# Editing a nanobody against ribosomal protein mL53

The surface covered by this nanobody combined a loop bearing an exposed phenylalanine, a helix carrying arginines and hydrophobic side chains, and neighbouring strands. It belonged to the large ribosomal subunit protein mL53 of jawed vertebrates.

Target sequence: MAAGRRVALRAVRDVTVRFCPFDGNVRSVREFLAAIGTEKARLTNSNCQIVADVRHDTSEPVVNVTFNDGEKLTMKGTNLTFKELISFFSERCAMKGDPQAQETMVSK

Starting nanobody: QLQLVESGGGLVQAGGSMRLSCAASGSVSNYLSGWHRQAPGKQRELVAAIDDVITAYDDSVKGRFTISRDNTKNTVYLQMNSLKVEDTAVYYCARLDYDDGDKIYWGQGTQVTVSS

Modelled complex:
Amino acid sequence: MAAGRRVALRAVRDVTVRFCPFDGNVRSVREFLAAIGTEKARLTNSNCQIVADVRHDTSEPVVNVTFNDGEKLTMKGTNLTFKELISFFSERCAMKGDPQAQETMVSK
Amino acid sequence: QLQLVESGGGLVQAGGSMRLSCAASGSVSNYLSGWHRQAPGKQRELVAAIDDVITAYDDSVKGRFTISRDNTKNTVYLQMNSLKVEDTAVYYCARLDYDDGDKIYWGQGTQVTVSS
């Protein structure tokens, strides 16, 4: 999702997105990976590692986020839409003082 | 109906190189491309995949194989270097159409045989 709010990674140390790209029910995590992997998003934190952990073992899609303060967020993509993934992610970033994530929270 | 045509397979000596091509006969703008292979008596396995976001490889081919695409020719490539006898298999290209319910199209396959 490129329209509307810009993703910010200032509070984020690393993100791993695990999914089986040729299996069904991975659209939400693929779109999440695309949104956080844009040049604009990466420029907010050049130290944030983003990893696509691509599998072919029928495992369920998972997003794992580790923040700079050591907190971890795990989102299981099977039951979450792209918008829900971004919302949970942005909420945590906002709680950690990221101005762009705080802007997103206010507009909601 | 999308059709995929593989080419470039054949016989090659171990240590050699080969480039596979997969041309598509239709226009699909939002897709995942992949190469799979199936050796005799084994299950089909993913070798490499590419879309706008990811480029990924099976561990057994990392550093030796490179997947790439040329959107102007609607073609996906697999460059295979430092080939080993265990790379012998039928190689299939595949496309997953993100805009049509993740429907997957398969090519008919091309044989790659690596001799010692």
């Amino acid at each position: 999702m490129a329209a509307g709010r810009r993703v910010a990674l200032r509070a984020v140390r690393d993100v791993t997105v695990r999914f089986c790209p040729f299996d069904g029910n991975v659209r939400s995590v693929r779109e999440f990976l695309a949104a956080i992997g844009t040049e604009k998003a990466r420029l907010t934190n050049s130290n944030c590692q983003i990893v696509a952990d691509v599998r072919h073992d029928t495992s369920e899609p998972v997003v794992n986020v580790t923040f700079n303060d050591g907190e971890k967020l795990t989102m299981k993509g099977t039951n979450l839409t792209f918008k829900e993934l971004i919302s949970f992610f942005s909420e945590r970033c906002a709680m950690k003082g990221d101005p762009q994530a705080q802007e997103t929270m206010v507009s909601k | 109906q999308l059709q995929l045509v593989e080419s470039g397979g054949g016989l090659v000596q171990a240590g050699g190189s080969m480039r596979l091509s997969c041309a598509a006969s239709g226009s699909v703008s939002n897709y995942l491309s992949g190469w799979h292979r199936q050796a005799p008596g084994k299950q089909r396995e993913l070798v490499a995949a590419i879309d706008d976001v990811i480029t990924a490889y099976d561990d057994s081919v990392k550093g030796r194989f490179t997947i790439s695409r040329d959107n102007t020719k609607n073609t996906v490539y697999l460059q295979m270097n430092s080939l080993k006898v265990e790379d012998t298999a039928v190689y299939y290209c595949a496309r997953l159409d993100y805009d049509d319910g993740d429907k997957i199209y398969w090519g008919q396959g091309t044989q790659v045989t690596v001799s010692s």

All structures and outcomes here were computed from predicted interfaces, not measured. Numbering is sequential along each chain, without an antibody scheme.

Initially, the binder's Leu32, His36, Leu46, Ala94, Leu96 and Ile104 surrounded target Phe22, while its third binding loop, CDR3, met target Arg27 and Arg30. Each mutant was compared with the working design, the best one so far.

## Y98D

The takeaway for Y98D was that predicted binding deteriorated. Binder Tyr98 had rested against target Arg30 and made a backbone hydrogen bond with Arg27. Aspartate offered a complementary charge but much less packing surface, and the mutant could not be placed reliably. Tyrosine stayed.

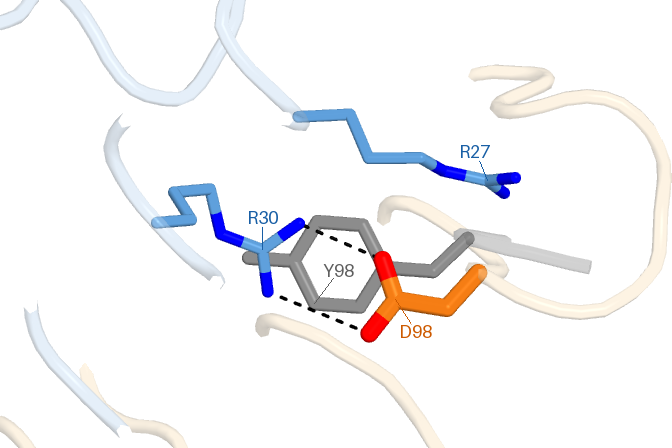
Y98D beside target Arg27 and Arg30, with the old side chain gray, the new one orange and target residues blue. The close-ups each come from a single predicted structure, whose polar contacts are dashed; a bond that most other predictions lack is treated as absent in the text.

## D102P

D102P probably left the binder holding less tightly, according to the prediction. Proline could not reproduce the salt bridge from binder Asp102 to target Arg27, and may also have constrained CDR3. No dependable pose emerged, and the edit was dropped.

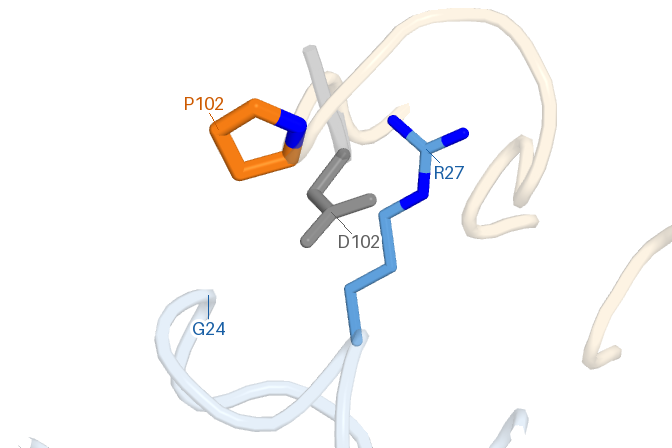
D102P with target Gly24 and Arg27.

## D102T

As far as predicted binding went, D102T was detrimental. Threonine is easier on a backbone than proline, yet the pose was again uncertain, suggesting that the charge facing target Arg27 mattered in this design. The starting sequence stood.

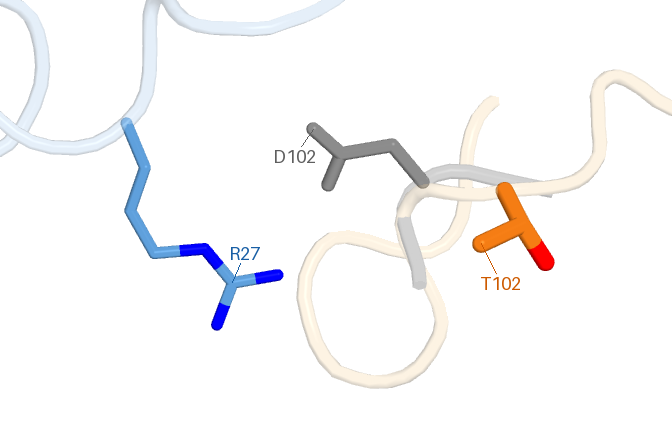
D102T laid onto the earlier pose, with target Arg27.

## V53M

Grafting V53M onto the working design improved its modelled grip. In the binder's CDR2, methionine touched target Leu33 and Ala34 just as valine had, while binder Asp102 gained a salt bridge to target Arg30. The longer, flexible side chain may have let the binder settle better against the helix. V53M was carried forward.

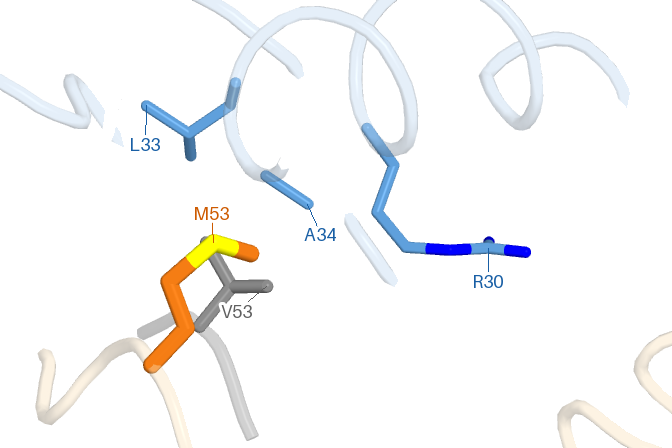
V53M with target Arg30, Leu33 and Ala34.

## S33T+D51E+I54L

For S33T+D51E+I54L, the upshot was a large fall in predicted binding. Binder Ser33 had only grazed target Phe22, binder Asp51 had lacked a steady partner, and binder Ile54 had brushed target Phe19, Leu33, Ala52 and Val54. Those faint contacts did not explain why the mutant had no reliable pose. It was discarded.

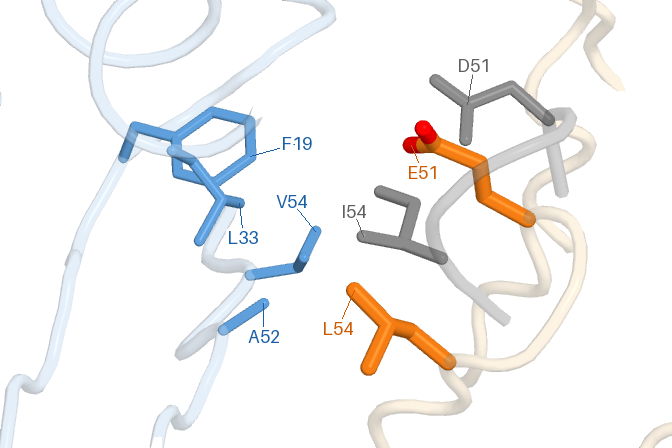
I54L and D51E with target Phe19, Leu33, Ala52 and Val54.

## N30G+Y98D

N30G+Y98D was predicted to leave the binder attached far less tightly. Binder Asn30, in CDR1, had made no steady contact, although glycine can loosen a loop. The tyrosine ring that lay against target Arg30 was also gone. Without a trustworthy pose the cause remained unclear, and neither edit was kept.

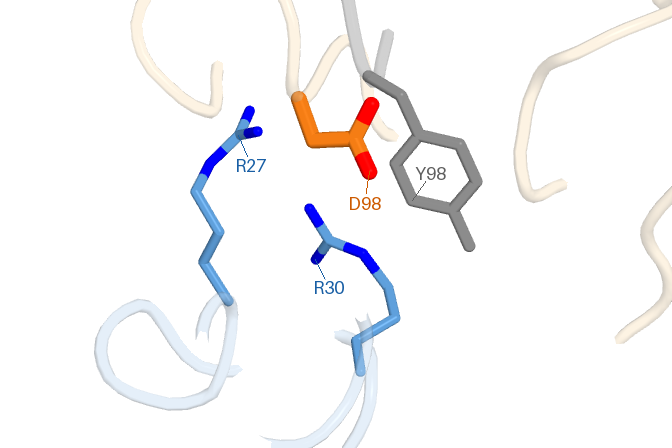
Y98D laid onto the earlier pose, with target Arg27 and Arg30.

## D51E

For computed binding, D51E alone was strongly detrimental. It lengthened a CDR2 side chain that had no steady target contact while preserving its charge. The mutant could not be positioned with confidence, and the contacts offered no explanation. Aspartate stayed.

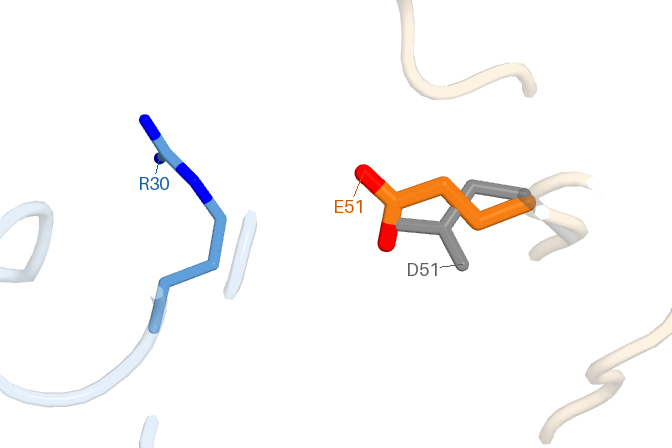
D51E laid onto the earlier pose, with target Arg30.

## Y98D+D102N

Adding Y98D+D102N to the working design greatly loosened its predicted grip. The pair removed both the ring of binder Tyr98 and the charge with which binder Asp102 had bridged to target Arg27 and Arg30. An acid at position 98 apparently did not compensate here. No convincing pose formed, and the pair was dropped.

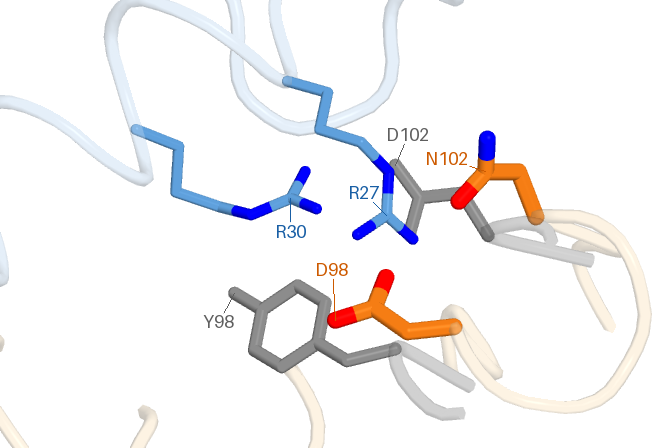
Y98D+D102N laid onto the earlier pose, with target Arg27 and Arg30.

## I54L+D102N

The verdict on I54L+D102N was that modelled binding deteriorated sharply. Binder Ile54 had touched the target only lightly, whereas binder Asp102 had paired with both arginines. Lost charge was a plausible cause, but the edits were not separated and the pose was unresolved. Neither was retained.

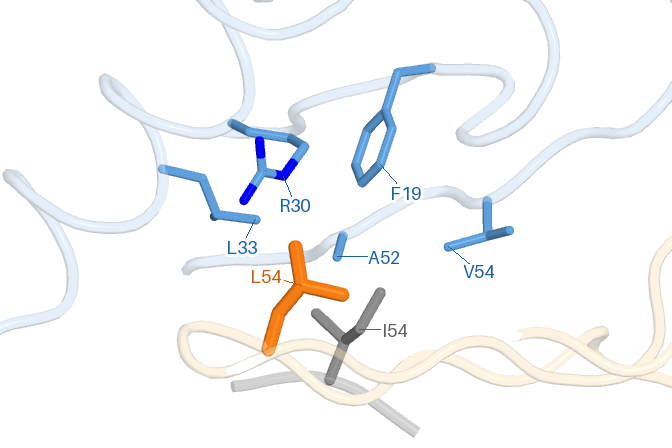
I54L with target Phe19, Arg30, Leu33, Ala52 and Val54.

## L32Y+I54L

L32Y+I54L probably left the binder much more loosely bound, by the prediction. Binder Leu32 had nestled against target Pro21 and Phe22, where a larger, more polar tyrosine may not have fitted. The accompanying edit and an uncertain pose left that unproven. The mutant was set aside.

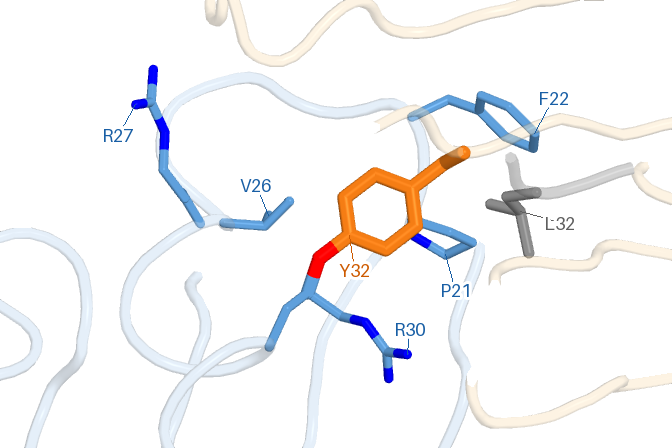
L32Y with target Pro21, Phe22, Val26, Arg27 and Arg30.

## D51E+Y98D

As far as predicted binding went, D51E+Y98D was beneficial. The pose shifted. Binder Glu51, unlike the aspartate it replaced, formed a salt bridge with target Arg30. Binder Asp98 bridged to the same arginine, where tyrosine had only packed, and lay against target Arg27.

Binder Leu32 also reached target Arg30. Binder Leu46 exchanged packing against target His56 for a backbone hydrogen bond and met target Val54, while binder Met53 left target Leu33 and Ala34. Each edit had been harmful alone, so the acids seemingly supported the new pose jointly. Both were carried forward.

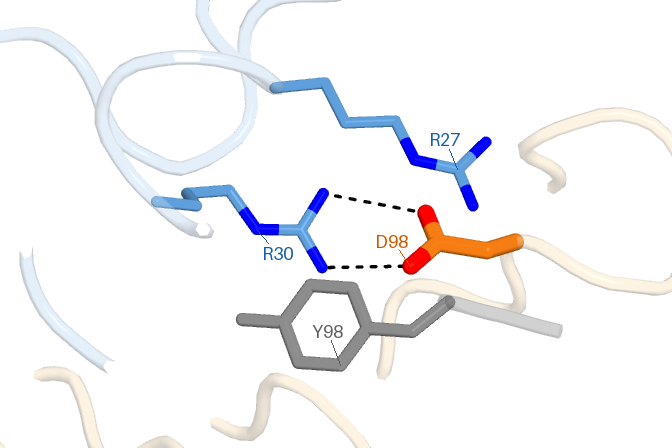
Y98D with target Arg27 and Arg30.

## A56G+D58N

Grafting A56G+D58N onto the working design loosened its computed grip. Binder Ala56 had packed against target Ala52, and binder Asp58 had hydrogen-bonded to target His56. Their replacements merely skimmed the target strand, and binder Leu46 lost its backbone bond to that histidine. A weaker hold on this edge was the likely cost, and both edits were dropped.

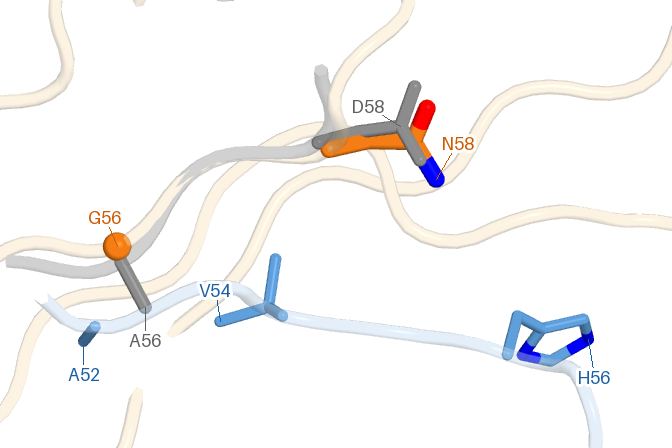
A56G+D58N with target Ala52, Val54 and His56.

## A56I

The takeaway for A56I was weaker predicted binding. Isoleucine kept the contact with target Ala52 and added Phe19 and Pro21. However, backbone hydrogen bonds from binder Leu46 to target His56 and from binder Tyr57 to target Ala52 disappeared, as did binder Met53's contact with target Thr38. The bulk seemingly cost more than it gained in this setting, so alanine stayed.

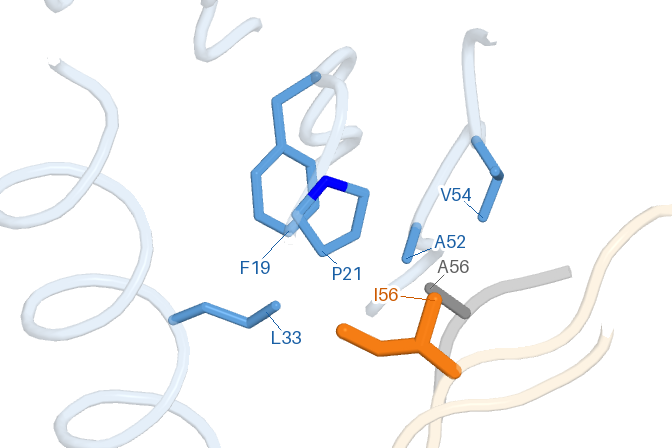
A56I with target Phe19, Pro21, Leu33, Ala52 and Val54.

## A94Y

A94Y was predicted to leave the binder holding far less tightly. Binder Ala94 lined the pocket for target Phe22, and tyrosine plausibly occupied the space that ring needed. No reliable pose was found, and the edit was discarded.

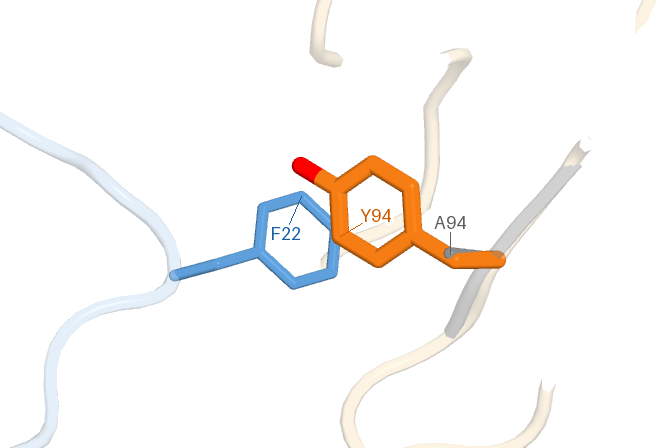
A94Y laid onto the earlier pose, with target Phe22.

## V28I+I54L+D102N

For modelled binding, V28I+I54L+D102N was highly detrimental. Binder position 28 made no steady contact either way, and position 54 stayed on target Leu33. Binder Asp102 had by now lost its partners; asparagine there touched target Gly24, and binder Asp99 gained a salt bridge to target Arg27.

Meanwhile, binder Ala56 left target Ala52, and binder Tyr57 lost its backbone bonds to target Ala52 and Val54. Releasing that strand may have outweighed the gains. The mutant was not kept.

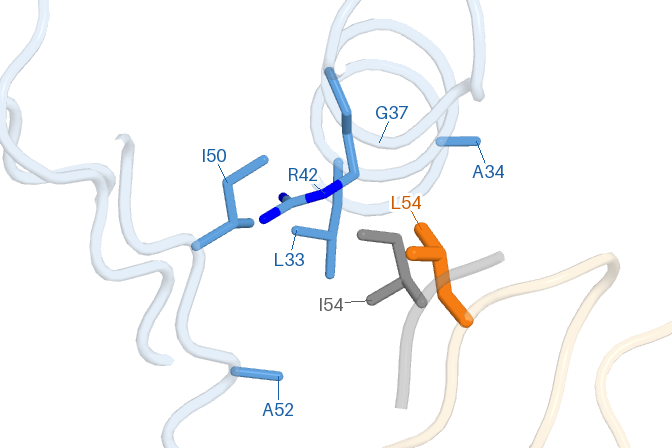
I54L with target Leu33, Ala34, Gly37, Arg42, Ile50 and Ala52.

## I54L+A56I+D102N

Adding I54L+A56I+D102N to the working design improved its predicted grip. Binder Leu54 reached target Ala34 as well as Leu33, and binder Ile56 met target Pro21 and Leu33 instead of Ala52. Binder Asn102 again touched target Gly24, and binder Asp99 bridged to target Arg27.

Binder Tyr57 again lost its strand bonds, and binder Met53 left target Thr38, but broader hydrophobic packing may have compensated this time. Since A56I alone had hurt, the gain belonged to the combination, which was carried forward.

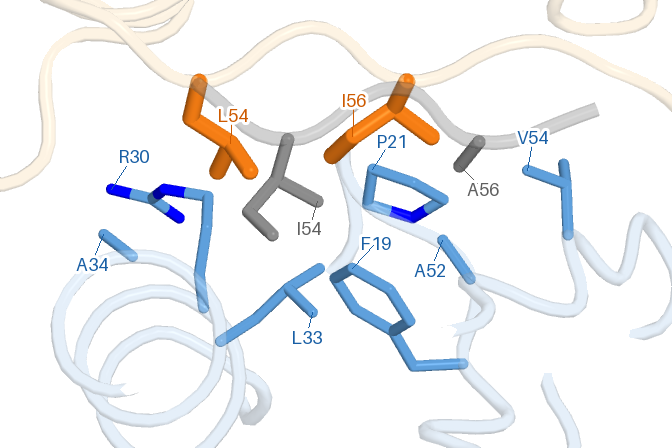
I54L and A56I with target Phe19, Pro21, Arg30, Leu33, Ala34, Ala52 and Val54.

## A49P+I56T

With A49P+I56T, the upshot was a steep decline in predicted binding. Binder Ala49 had only brushed target Phe22, but proline could have distorted the nearby backbone. Threonine offered target Pro21 and Leu33 less hydrophobic surface than isoleucine. With the pose uncertain, neither explanation could be confirmed, and both edits were dropped.

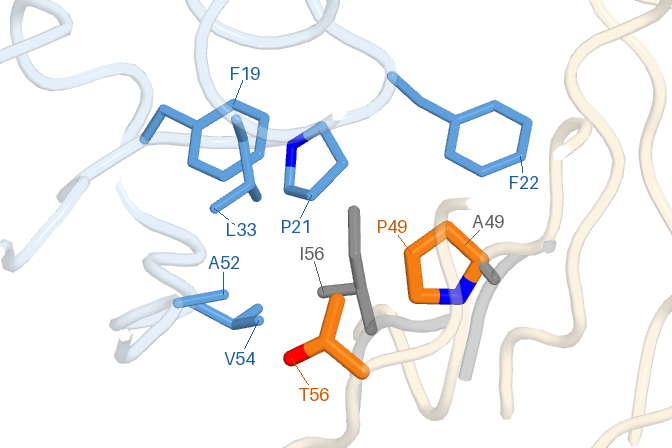
A49P+I56T laid onto the earlier pose, with target Phe19, Pro21, Phe22, Leu33, Ala52 and Val54.

## The resulting design

The best design overall carried D51E+V53M+I54L+A56I+Y98D+D102N. It was predicted to bind far better than the start, with a confidently modelled interface.

Final sequence: QLQLVESGGGLVQAGGSMRLSCAASGSVSNYLSGWHRQAPGKQRELVAAIEDMLTIYDDSVKGRFTISRDNTKNTVYLQMNSLKVEDTAVYYCARLDDDDGNKIYWGQGTQVTVSS

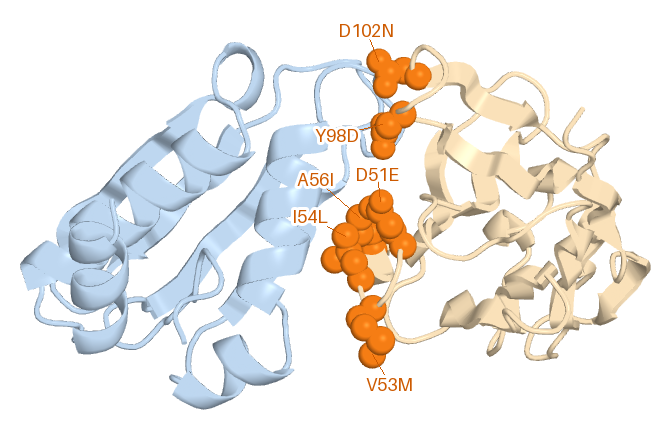
The whole final complex, with the target pale blue, the binder pale orange and side chains that differ from the start as orange spheres.

## What mL53 wants from a binder

The predictions favored a largely hydrophobic pocket around target Phe22, built from binder Leu32, His36, Leu46, Leu96, Ile104 and a small Ala94. They also favored acids facing the target's arginines: binder Glu51 and Asp98 for Arg30, and binder Asp98 and Asp99 for Arg27.

Aliphatic side chains at binder positions 54 and 56 covered target Pro21, Leu33 and Ala34, while binder Leu46 and Asp58 hydrogen-bonded to target His56. Binder Asp59 remained near target Asp53, a possible repulsion that went untested.

The predictions argued against crowding the pocket with aromatic rings, shrinking position 56 or removing an acid while it held an arginine, although some of that evidence came from combined edits. Above all, they favored judging edits together, because D51E, Y98D and A56I each lowered predicted binding alone, yet all belonged to the best design.